The target is a DUF4351 domain-containing protein from a Polyangiaceae bacterium, possibly just one domain of it. Its site combines helical surface with adjoining loops, and the binder is an antibody Fv.

Target sequence: MNTQEIMDRFQREAELRGERRGELRGELRGELRGRRNTILHLLRRKFGELPPNIAARIQAANADMLEKLEDKLLFASSLDEVFAP

Starting binder: VH: QVQLQESGPGLVKPSQTLSLTCTVSGYSDLDWDPINWIRQHPGKGLEWIGYIVNEEVTSYNPSLKSRVTISRDTSKNQFSLKLSSVTAADTAVYYCARSDVSTMYWGQGTLVTVSS VL: DVVMTQSPLSLPVTLGQPASISCRSSQSLQLSNGETYLEWFQQRPGQSPRLLIYGVSNRYSGVPDRFSGSGSGTDFTLKISRVEAEDVGVYYCYQTSRNPETFGQGTKLEIK

Folding the sequences together gives this model.
């Protein structure tokens, strides 16, 4: 099960019970934040300085976007290729 | 095709809060392109106000940061601009714009006049 | 803040003649990744701005080849090889290399 599937499941369960909604949302944000920071670090190592609006896109990426970025990171030769469909 | 449309009151009184909505069609649930607000007033040309990416990441022009909030309606593809404590200097055409890596899509703009 | 300074601010041109617009930034727009995030927009009378050039010299899809961009570091130029009547409007340079994102003052192109 990939990270997106895990987060979708957790979010739905939190909404149904109410009592753990805040705690589960915090756990999902923690997982996303960790992956975002890793991707930012790797992109900066591979490509150097990122323009602020590119960094913002990574900082806001959901699990589906992060998976696409991870898939492209190994073979992209430019930042444009990283964000290409 | 991506389309953006600004809406909101065309007249705002000084000291009040200017509030605009940008409705984006064709914007997918992937939601990682910045949605910008940009304004145009006759004496200064175009001025970037800020952007939002998703619900969590915003960036604001420092000259406006104390007065501006950009937010997203989580149930809709709608984005809002709030600018508090307006004066006549805030009279402008307000645009929303979606940034892509190699392009930018602009709304048609909406004029907001700040007048007593 | 990066200040973008355009010159001239008003540019009357004879139909069919070339036009050149300068944009200077107060600091280098080239990042350590080797890229430069400088764009040119055209705003025709009564219309929203539209993208002409991105990444200094890349013509956006559908933009006529009479438009070209060049430059590096702090100095950038938009050229129109043969001005046509439809080119009337205001031209802006715009940078996203640094926060805040900033525009030049605009250059009003008119047919004289």
């Amino acid at each position: 099960m990939n990270t997106q599937e895990i987060m979708d499941r957790f979010q739905r369960e939190a909404e149904l019970r109410g009592e753990r909604r805040g705690e589960l949302r915090g756990e999902l944000r923690g997982e996303l934040r960790g992956r975002r920071n890793t991707i930012l670090h790797l992109l900066r190592r591979k490509f150097g300085e990122l323009p602020p609006n590119i960094a913002a896109r990574i900082q806001a990426a959901n699990a589906d976007m992060l998976e696409k970025l991870e898939d492209k990171l190994l073979f992209a030769s430019s930042l444009d290729e990283v964000f290409a469909p | 095709q991506v389309q953006l449309q600004e809406s909101g009151p065309g007249l705002v009184k000084p000291s009040q809060t200017l509030s605009l909505t940008c409705t984006v069609s064709g914007y997918s649930d992937l939601d990682w392109d910045p949605i910008n607000w940009i304004r145009q007033h006759p004496g200064k040309g175009l001025e970037w106000i800020g952007y939002i990416v998703n619900e969590e990441v915003t960036s604001y022009n420092p000259s406006l940061k104390s007065r501006v909030t950009i937010s997203r309606d989580t149930s809709k593809n709608q984005f809002s601009l709030k600018l508090s404590s307006v004066t006549a200097a805030d009279t402008a055409v307000y645009y929303c714009a979606r940034s892509d890596v190699s392009t930018m899509y602009w709304g048609q703009g909406t004029l907001v006049t700040v007048s007593s | 803040d990066v200040v973008m300074t355009q010159s001239p601010l008003s540019l009357p041109v004879t139909l069919g003649q070339p036009a050149s617009i300068s944009c200077r930034s107060s600091q280098s727009l080239q990042l350590s990744n080797g890229e430069t995030y400088l764009e040119w927009f055209q705003q025709r009378p009564g219309q929203s701005p539209r993208l002409l050039i991105y990444g200094v010299s890349n013509r956006y899809s559908g933009v006529p080849d009479r438009f070209s961009g060049s430059g590096s570091g702090t100095d950038f130029t938009l050229k129109i090889s043969r001005v046509e009547a439809e080119d009337v409007g205001v031209y802006y340079c715009y940078q996203t290399s640094r926060n805040p994102e900033t525009f030049g003052q605009g250059t009003k192109l008119e047919i004289k």

Numbering runs sequentially along each chain, and residues without a heavy-chain or light-chain label belong to the target. Every structure and outcome here comes from computation, with nothing measured at the bench. Each step edits the template, meaning the best design so far.

We begin with heavy-chain Ser102Arg in CDR-H3, where the serine has no stable contact with the target. True or false: this variant binds less tightly than the template.

Prediction: False; it is expected to bind more tightly, and it becomes the template. The arginine lies against Asp80 and forms a salt bridge with it. That charge pair probably outweighs the loss of another, between heavy-chain Glu56 and Arg29.

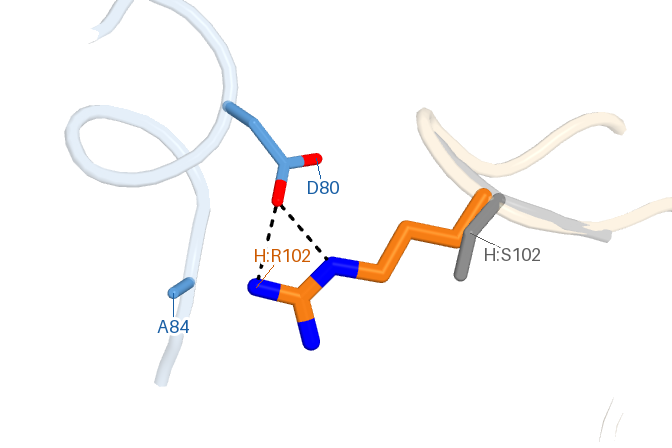
Heavy-chain Ser102Arg, with the old side chain gray, the new one orange, and target Asp80 and Ala84 blue. Here and below, any dashes link polar atoms that lie close in one sampled model; the description keeps to bonds found in a majority of the models.

Light-chain Ser32Leu replaces a CDR-L1 serine that hydrogen-bonds to Glu49 through both backbone and side chain. Would this variant be preferred over the template?

Prediction: No, the template is modelled to bind better. Leucine keeps the backbone bond and touches Glu49, but it has no hydroxyl to bond with that residue's backbone, which likely explains the loss.

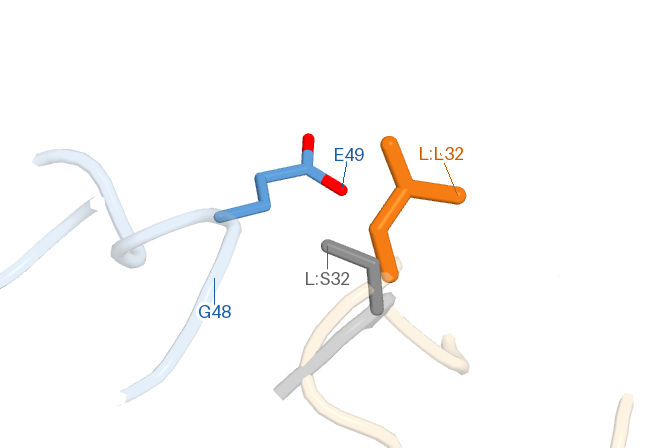
Light-chain Ser32Leu beside target Gly48 and Glu49.

Now take light-chain Leu31Phe with light-chain Asn33Ser, both in CDR-L1. The leucine rests on Glu49 and Pro51, while the asparagine touches Gly48 and Glu49 and bonds to the latter's backbone. Does this step sacrifice binding strength?

Prediction: Yes, computed strength falls. Phenylalanine adds contact with Leu50, but the new serine only grazes Phe47, and light-chain positions 32 and 33 both lose their hydrogen bonds to Glu49. Those losses plausibly explain the result, though either edit could be responsible.

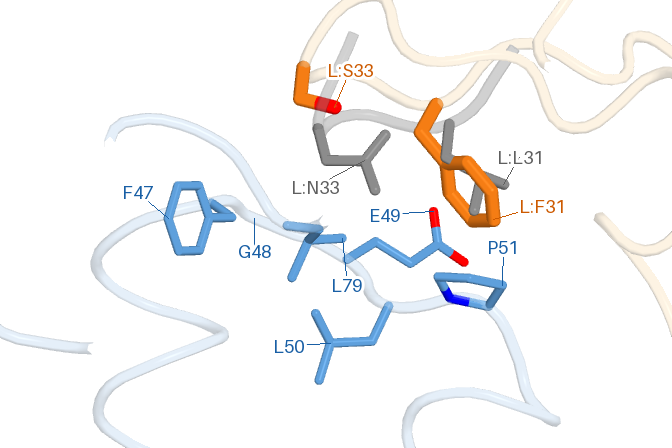
Light-chain Leu31Phe and Asn33Ser along target Phe47 to Pro51.

Heavy-chain Arg102Pro replaces the salt-bridge partner of Asp80, and light-chain Ser32His replaces the serine bonded to Glu49. Would this pair count as affinity-maturing?

Prediction: No, predicted affinity erodes sharply, and no reliable binding pose emerges. Proline removes the charge and constrains the backbone, but its effect cannot be separated from the histidine's.

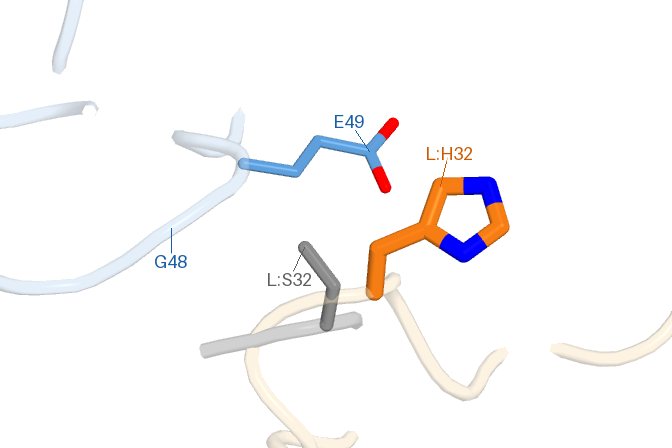
Light-chain Ser32His near target Gly48 and Glu49.

Consider heavy-chain Val57Gln in CDR-H2 with light-chain Leu31Arg. The valine sits against Ala56, Gln59 and Ala60, the leucine against Glu49 and Pro51. True or false: this variant binds less tightly than the template.

Prediction: True, it is expected to bind far less tightly. Its placement is uncertain, so we can only suspect that long polar side chains suit these alanine and proline surfaces poorly.

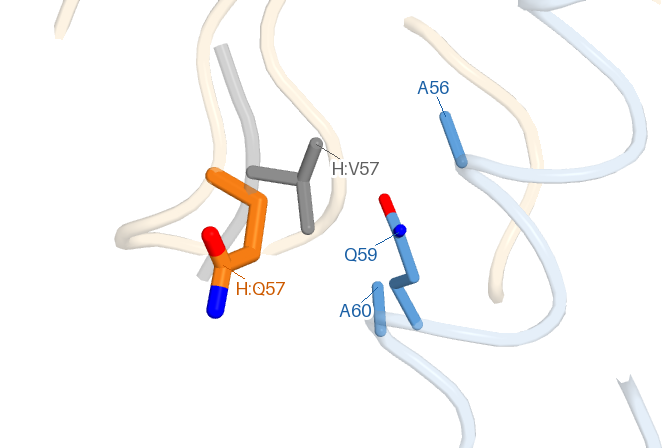
Heavy-chain Val57Gln, overlaid on the earlier design's pose, with target Ala56, Gln59 and Ala60.

In CDR-L3, light-chain Thr96Ile comes with light-chain Ser97Phe. Both old residues brush Pro51 and Pro52, and the threonine also brushes Asn53. Would this variant be preferred for engaging the target?

Prediction: No, the template is computed to bind far better. The variant has no dependable pose from which to read contacts; perhaps there is too little room here for the added bulk.

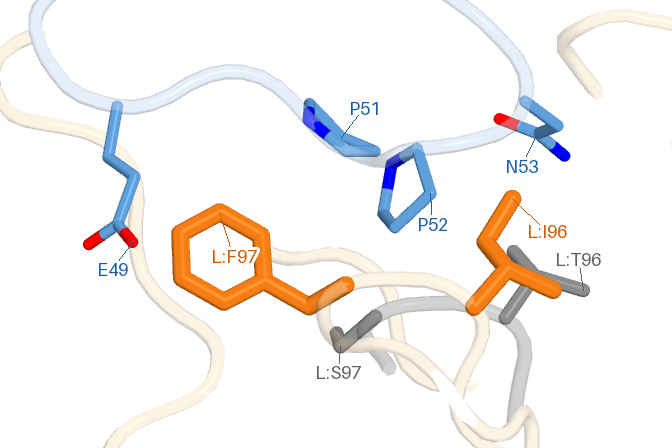
Light-chain Thr96Ile and Ser97Phe near target Pro51, Pro52 and Asn53.

Heavy-chain Asn54Leu alters a CDR-H2 residue that just reaches Ala60, while heavy-chain Ser99Glu alters a CDR-H3 residue whose backbone bonds to Arg57. Is binding strength sacrificed?

Prediction: Yes, modelled strength drops steeply. A glutamate near an arginine may sound attractive, but without a trustworthy pose the contacts cannot tell us what goes wrong.

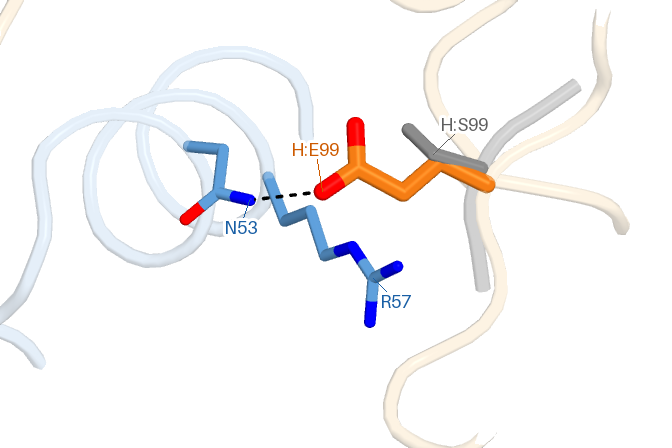
Heavy-chain Ser99Glu with target Asn53 and Arg57.

Next come heavy-chain Leu30Asn in CDR-H1 and heavy-chain Val101Met in CDR-H3. The leucine has no consistent partner, and the valine touches Asp80 and Phe83. Would this step mature affinity?

Prediction: Yes, predicted affinity rises, and both edits enter the template. Asparagine hydrogen-bonds to Asn62, and methionine keeps the valine's contacts while reaching Ile54 and Arg57. The backbone of heavy-chain Asp29 now also bonds to Asn62, and heavy-chain Trp32 meets Arg57. The new bonds, the fuller packing or both may account for the gain.

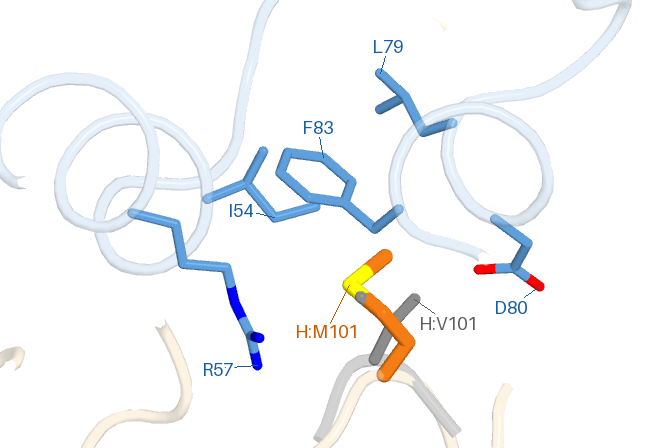
Heavy-chain Val101Met among target Ile54, Arg57, Leu79, Asp80 and Phe83.

Heavy-chain Val57Ala shortens the side chain on Ala56, Gln59 and Ala60, while light-chain Leu31Tyr enlarges the one on Glu49 and Pro51. True or false: this variant binds less tightly than the template.

Prediction: True, computed binding is much weaker, with no convincing pose. The medium-sized aliphatic residues may simply fit best, although neither position is tested alone.

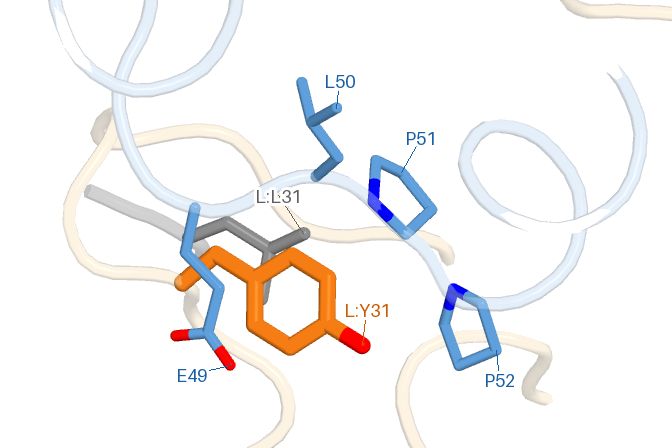
Light-chain Leu31Tyr beside target Glu49 to Pro52.

Heavy-chain Arg102Lys keeps a positive charge where arginine pairs with Asp80, and light-chain Ser32Tyr puts a ring where serine bonds to Glu49. Would you prefer this variant to the template?

Prediction: No, the template is expected to bind better. Lysine hardly reaches Asp80, and the salt bridge disappears. Tyrosine, like leucine earlier, touches Glu49 and keeps the backbone bond but loses the side-chain bond. Either loss could matter.

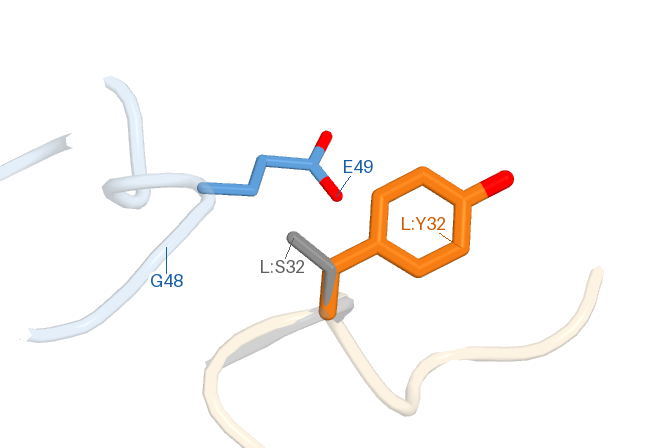
Light-chain Ser32Tyr next to target Gly48 and Glu49.

Heavy-chain Trp32Gly removes a large CDR-H1 side chain lying on Arg57, Met65, Leu69 and Phe83. With it, light-chain Ser97Ala changes a residue that skims Pro51 and Pro52. Does this sacrifice binding strength?

Prediction: No, modelled strength is roughly preserved, and the template stays. Glycine bonds to Arg57 through its backbone, and alanine still skims the prolines. Light-chain Asn33 loses its packing on Glu49, and light-chain Glu101 its bond to Asn53. The contacts do not readily explain this tolerance, but the tryptophan may contribute less than its size suggests.

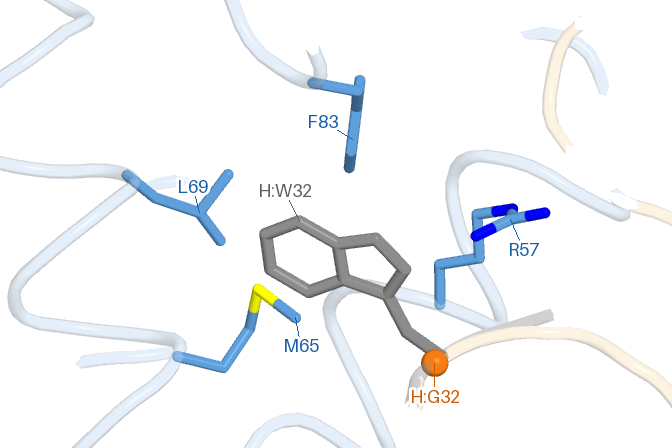
Heavy-chain Trp32Gly with target Arg57, Met65, Leu69 and Phe83.

Heavy-chain Pro34Trp replaces a CDR-H1 proline resting on Arg57, and light-chain Arg98Trp replaces a CDR-L3 arginine salt-bridged to Glu49. Is this an affinity-maturing change?

Prediction: No, expected affinity erodes badly. The heavy-chain tryptophan touches Asn53 and Arg57, and the light-chain one touches Glu49 without pairing charges. Contacts appear elsewhere, including a salt bridge from heavy-chain Asp31 to Lys68, but the backbone bonds from heavy-chain Asp29 to Asn62 and heavy-chain Ser99 to Arg57 vanish. The bulky rings may be displacing the loops.

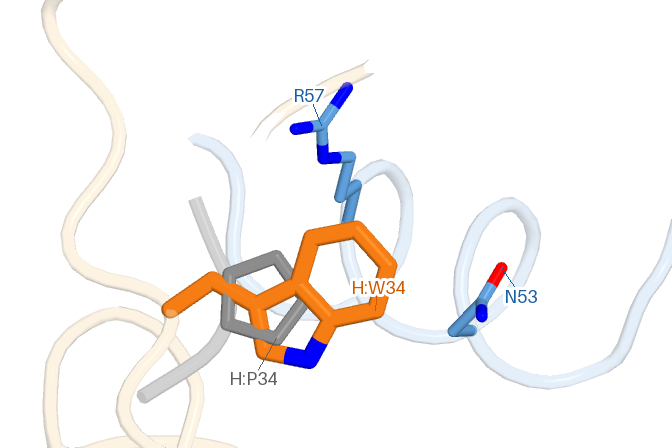
Heavy-chain Pro34Trp beside target Asn53 and Arg57.

Heavy-chain Pro34Asp, on its own, swaps that same proline on Arg57 for an acid. True or false: this variant binds less tightly than the template.

Prediction: True, predicted binding is far weaker, and the complex cannot be placed with confidence. Since both variants lacking this proline fare poorly, its compact, rigid ring may support the loop in a way that a complementary charge cannot.

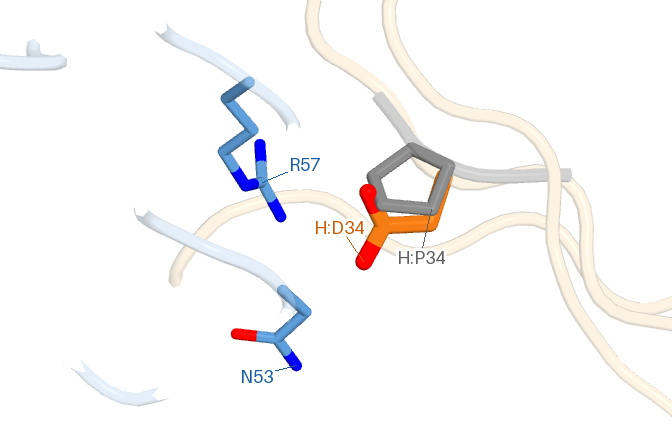
Heavy-chain Pro34Asp, overlaid on the earlier design's pose, with target Asn53 and Arg57.

Back in CDR-L3, light-chain Ser97Asp accompanies light-chain Glu101Trp. The serine lightly touches Pro51 and Pro52, and the glutamate hydrogen-bonds to Asn53. Would this variant be preferred?

Prediction: No; neither is computed to bind appreciably better, so the template stays. Aspartate keeps the light touch, and tryptophan lies against Asn53. Light-chain Thr96 gains a backbone bond to Asn53 and light-chain Ser32 engages Glu49 further, while light-chain Arg98 loses its salt bridge. Gains and losses seem to cancel.

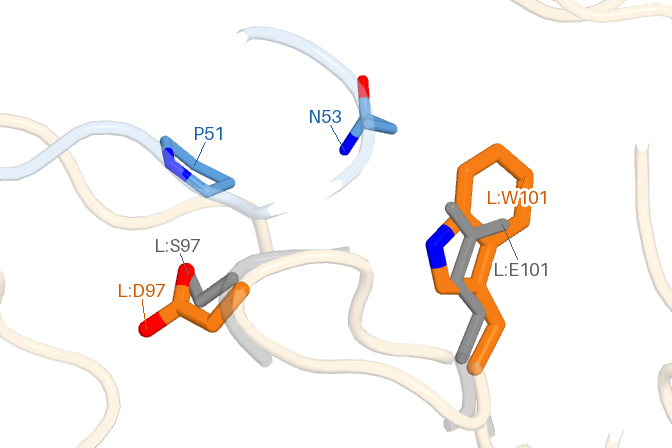
Light-chain Ser97Asp and Glu101Trp near target Pro51 and Asn53.

Heavy-chain Trp32Leu trims the side chain covering Arg57, Met65, Leu69 and Phe83, and heavy-chain Asp100Glu lengthens a CDR-H3 residue that grazes Arg57. Does this step give up binding strength?

Prediction: No, predicted strength improves, and both edits are kept. Leucine trades Leu69 for Ala61 while holding the other contacts, heavy-chain Asn30 gains contact with Met65, and glutamate still only grazes Arg57. A smaller hydrophobic residue may let CDR-H1 settle better, but neither edit can take sole credit.

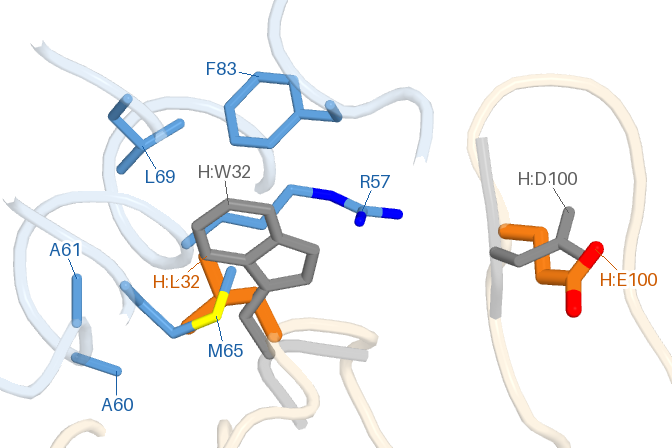
Heavy-chain Trp32Leu and Asp100Glu among target Arg57, Ala61, Met65, Leu69 and Phe83.

The best design overall carries heavy-chain Leu30Asn, Trp32Leu, Asp100Glu, Val101Met and Ser102Arg with an unchanged light chain, and it is predicted to bind far better than the start.

Final binder: VH: QVQLQESGPGLVKPSQTLSLTCTVSGYSDNDLDPINWIRQHPGKGLEWIGYIVNEEVTSYNPSLKSRVTISRDTSKNQFSLKLSSVTAADTAVYYCARSEMRTMYWGQGTLVTVSS VL: DVVMTQSPLSLPVTLGQPASISCRSSQSLQLSNGETYLEWFQQRPGQSPRLLIYGVSNRYSGVPDRFSGSGSGTDFTLKISRVEAEDVGVYYCYQTSRNPETFGQGTKLEIK

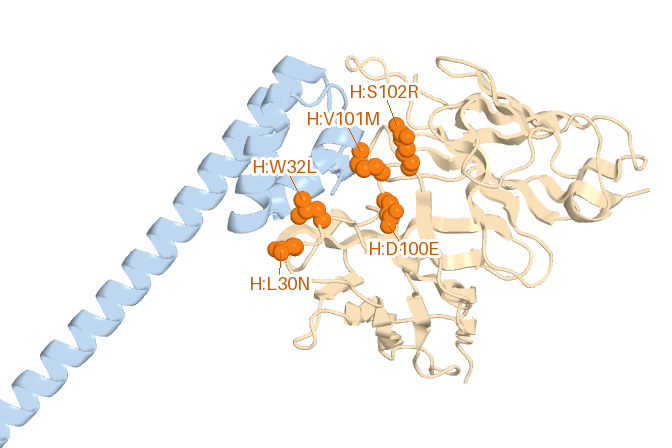
The whole final complex, with the target pale blue, the binder pale orange, and side chains that differ from the start as orange spheres.

So what does this target want? The predictions favor arginine at heavy-chain 102 to pair with Asp80, the only gain traced to a single edit. From paired edits, they favor methionine at heavy-chain 101 and leucine at heavy-chain 32 for hydrophobic packing around Phe83, and asparagine at heavy-chain 30 to bond with Asn62. Arg57 sits among these contacts, salt-bridged to heavy-chain Asp33 and resting against heavy-chain Pro34, a proline worth keeping.

They also favor retaining aliphatic side chains at heavy-chain 57 and light-chain 31, and the small hydrogen-bonding light-chain Ser32 and Asn33 against the backbone of Glu49. They argue against trading those bonds for bulk, enlarging light-chain 96 and 97 together, and assuming that any acid placed near Arg57 will help.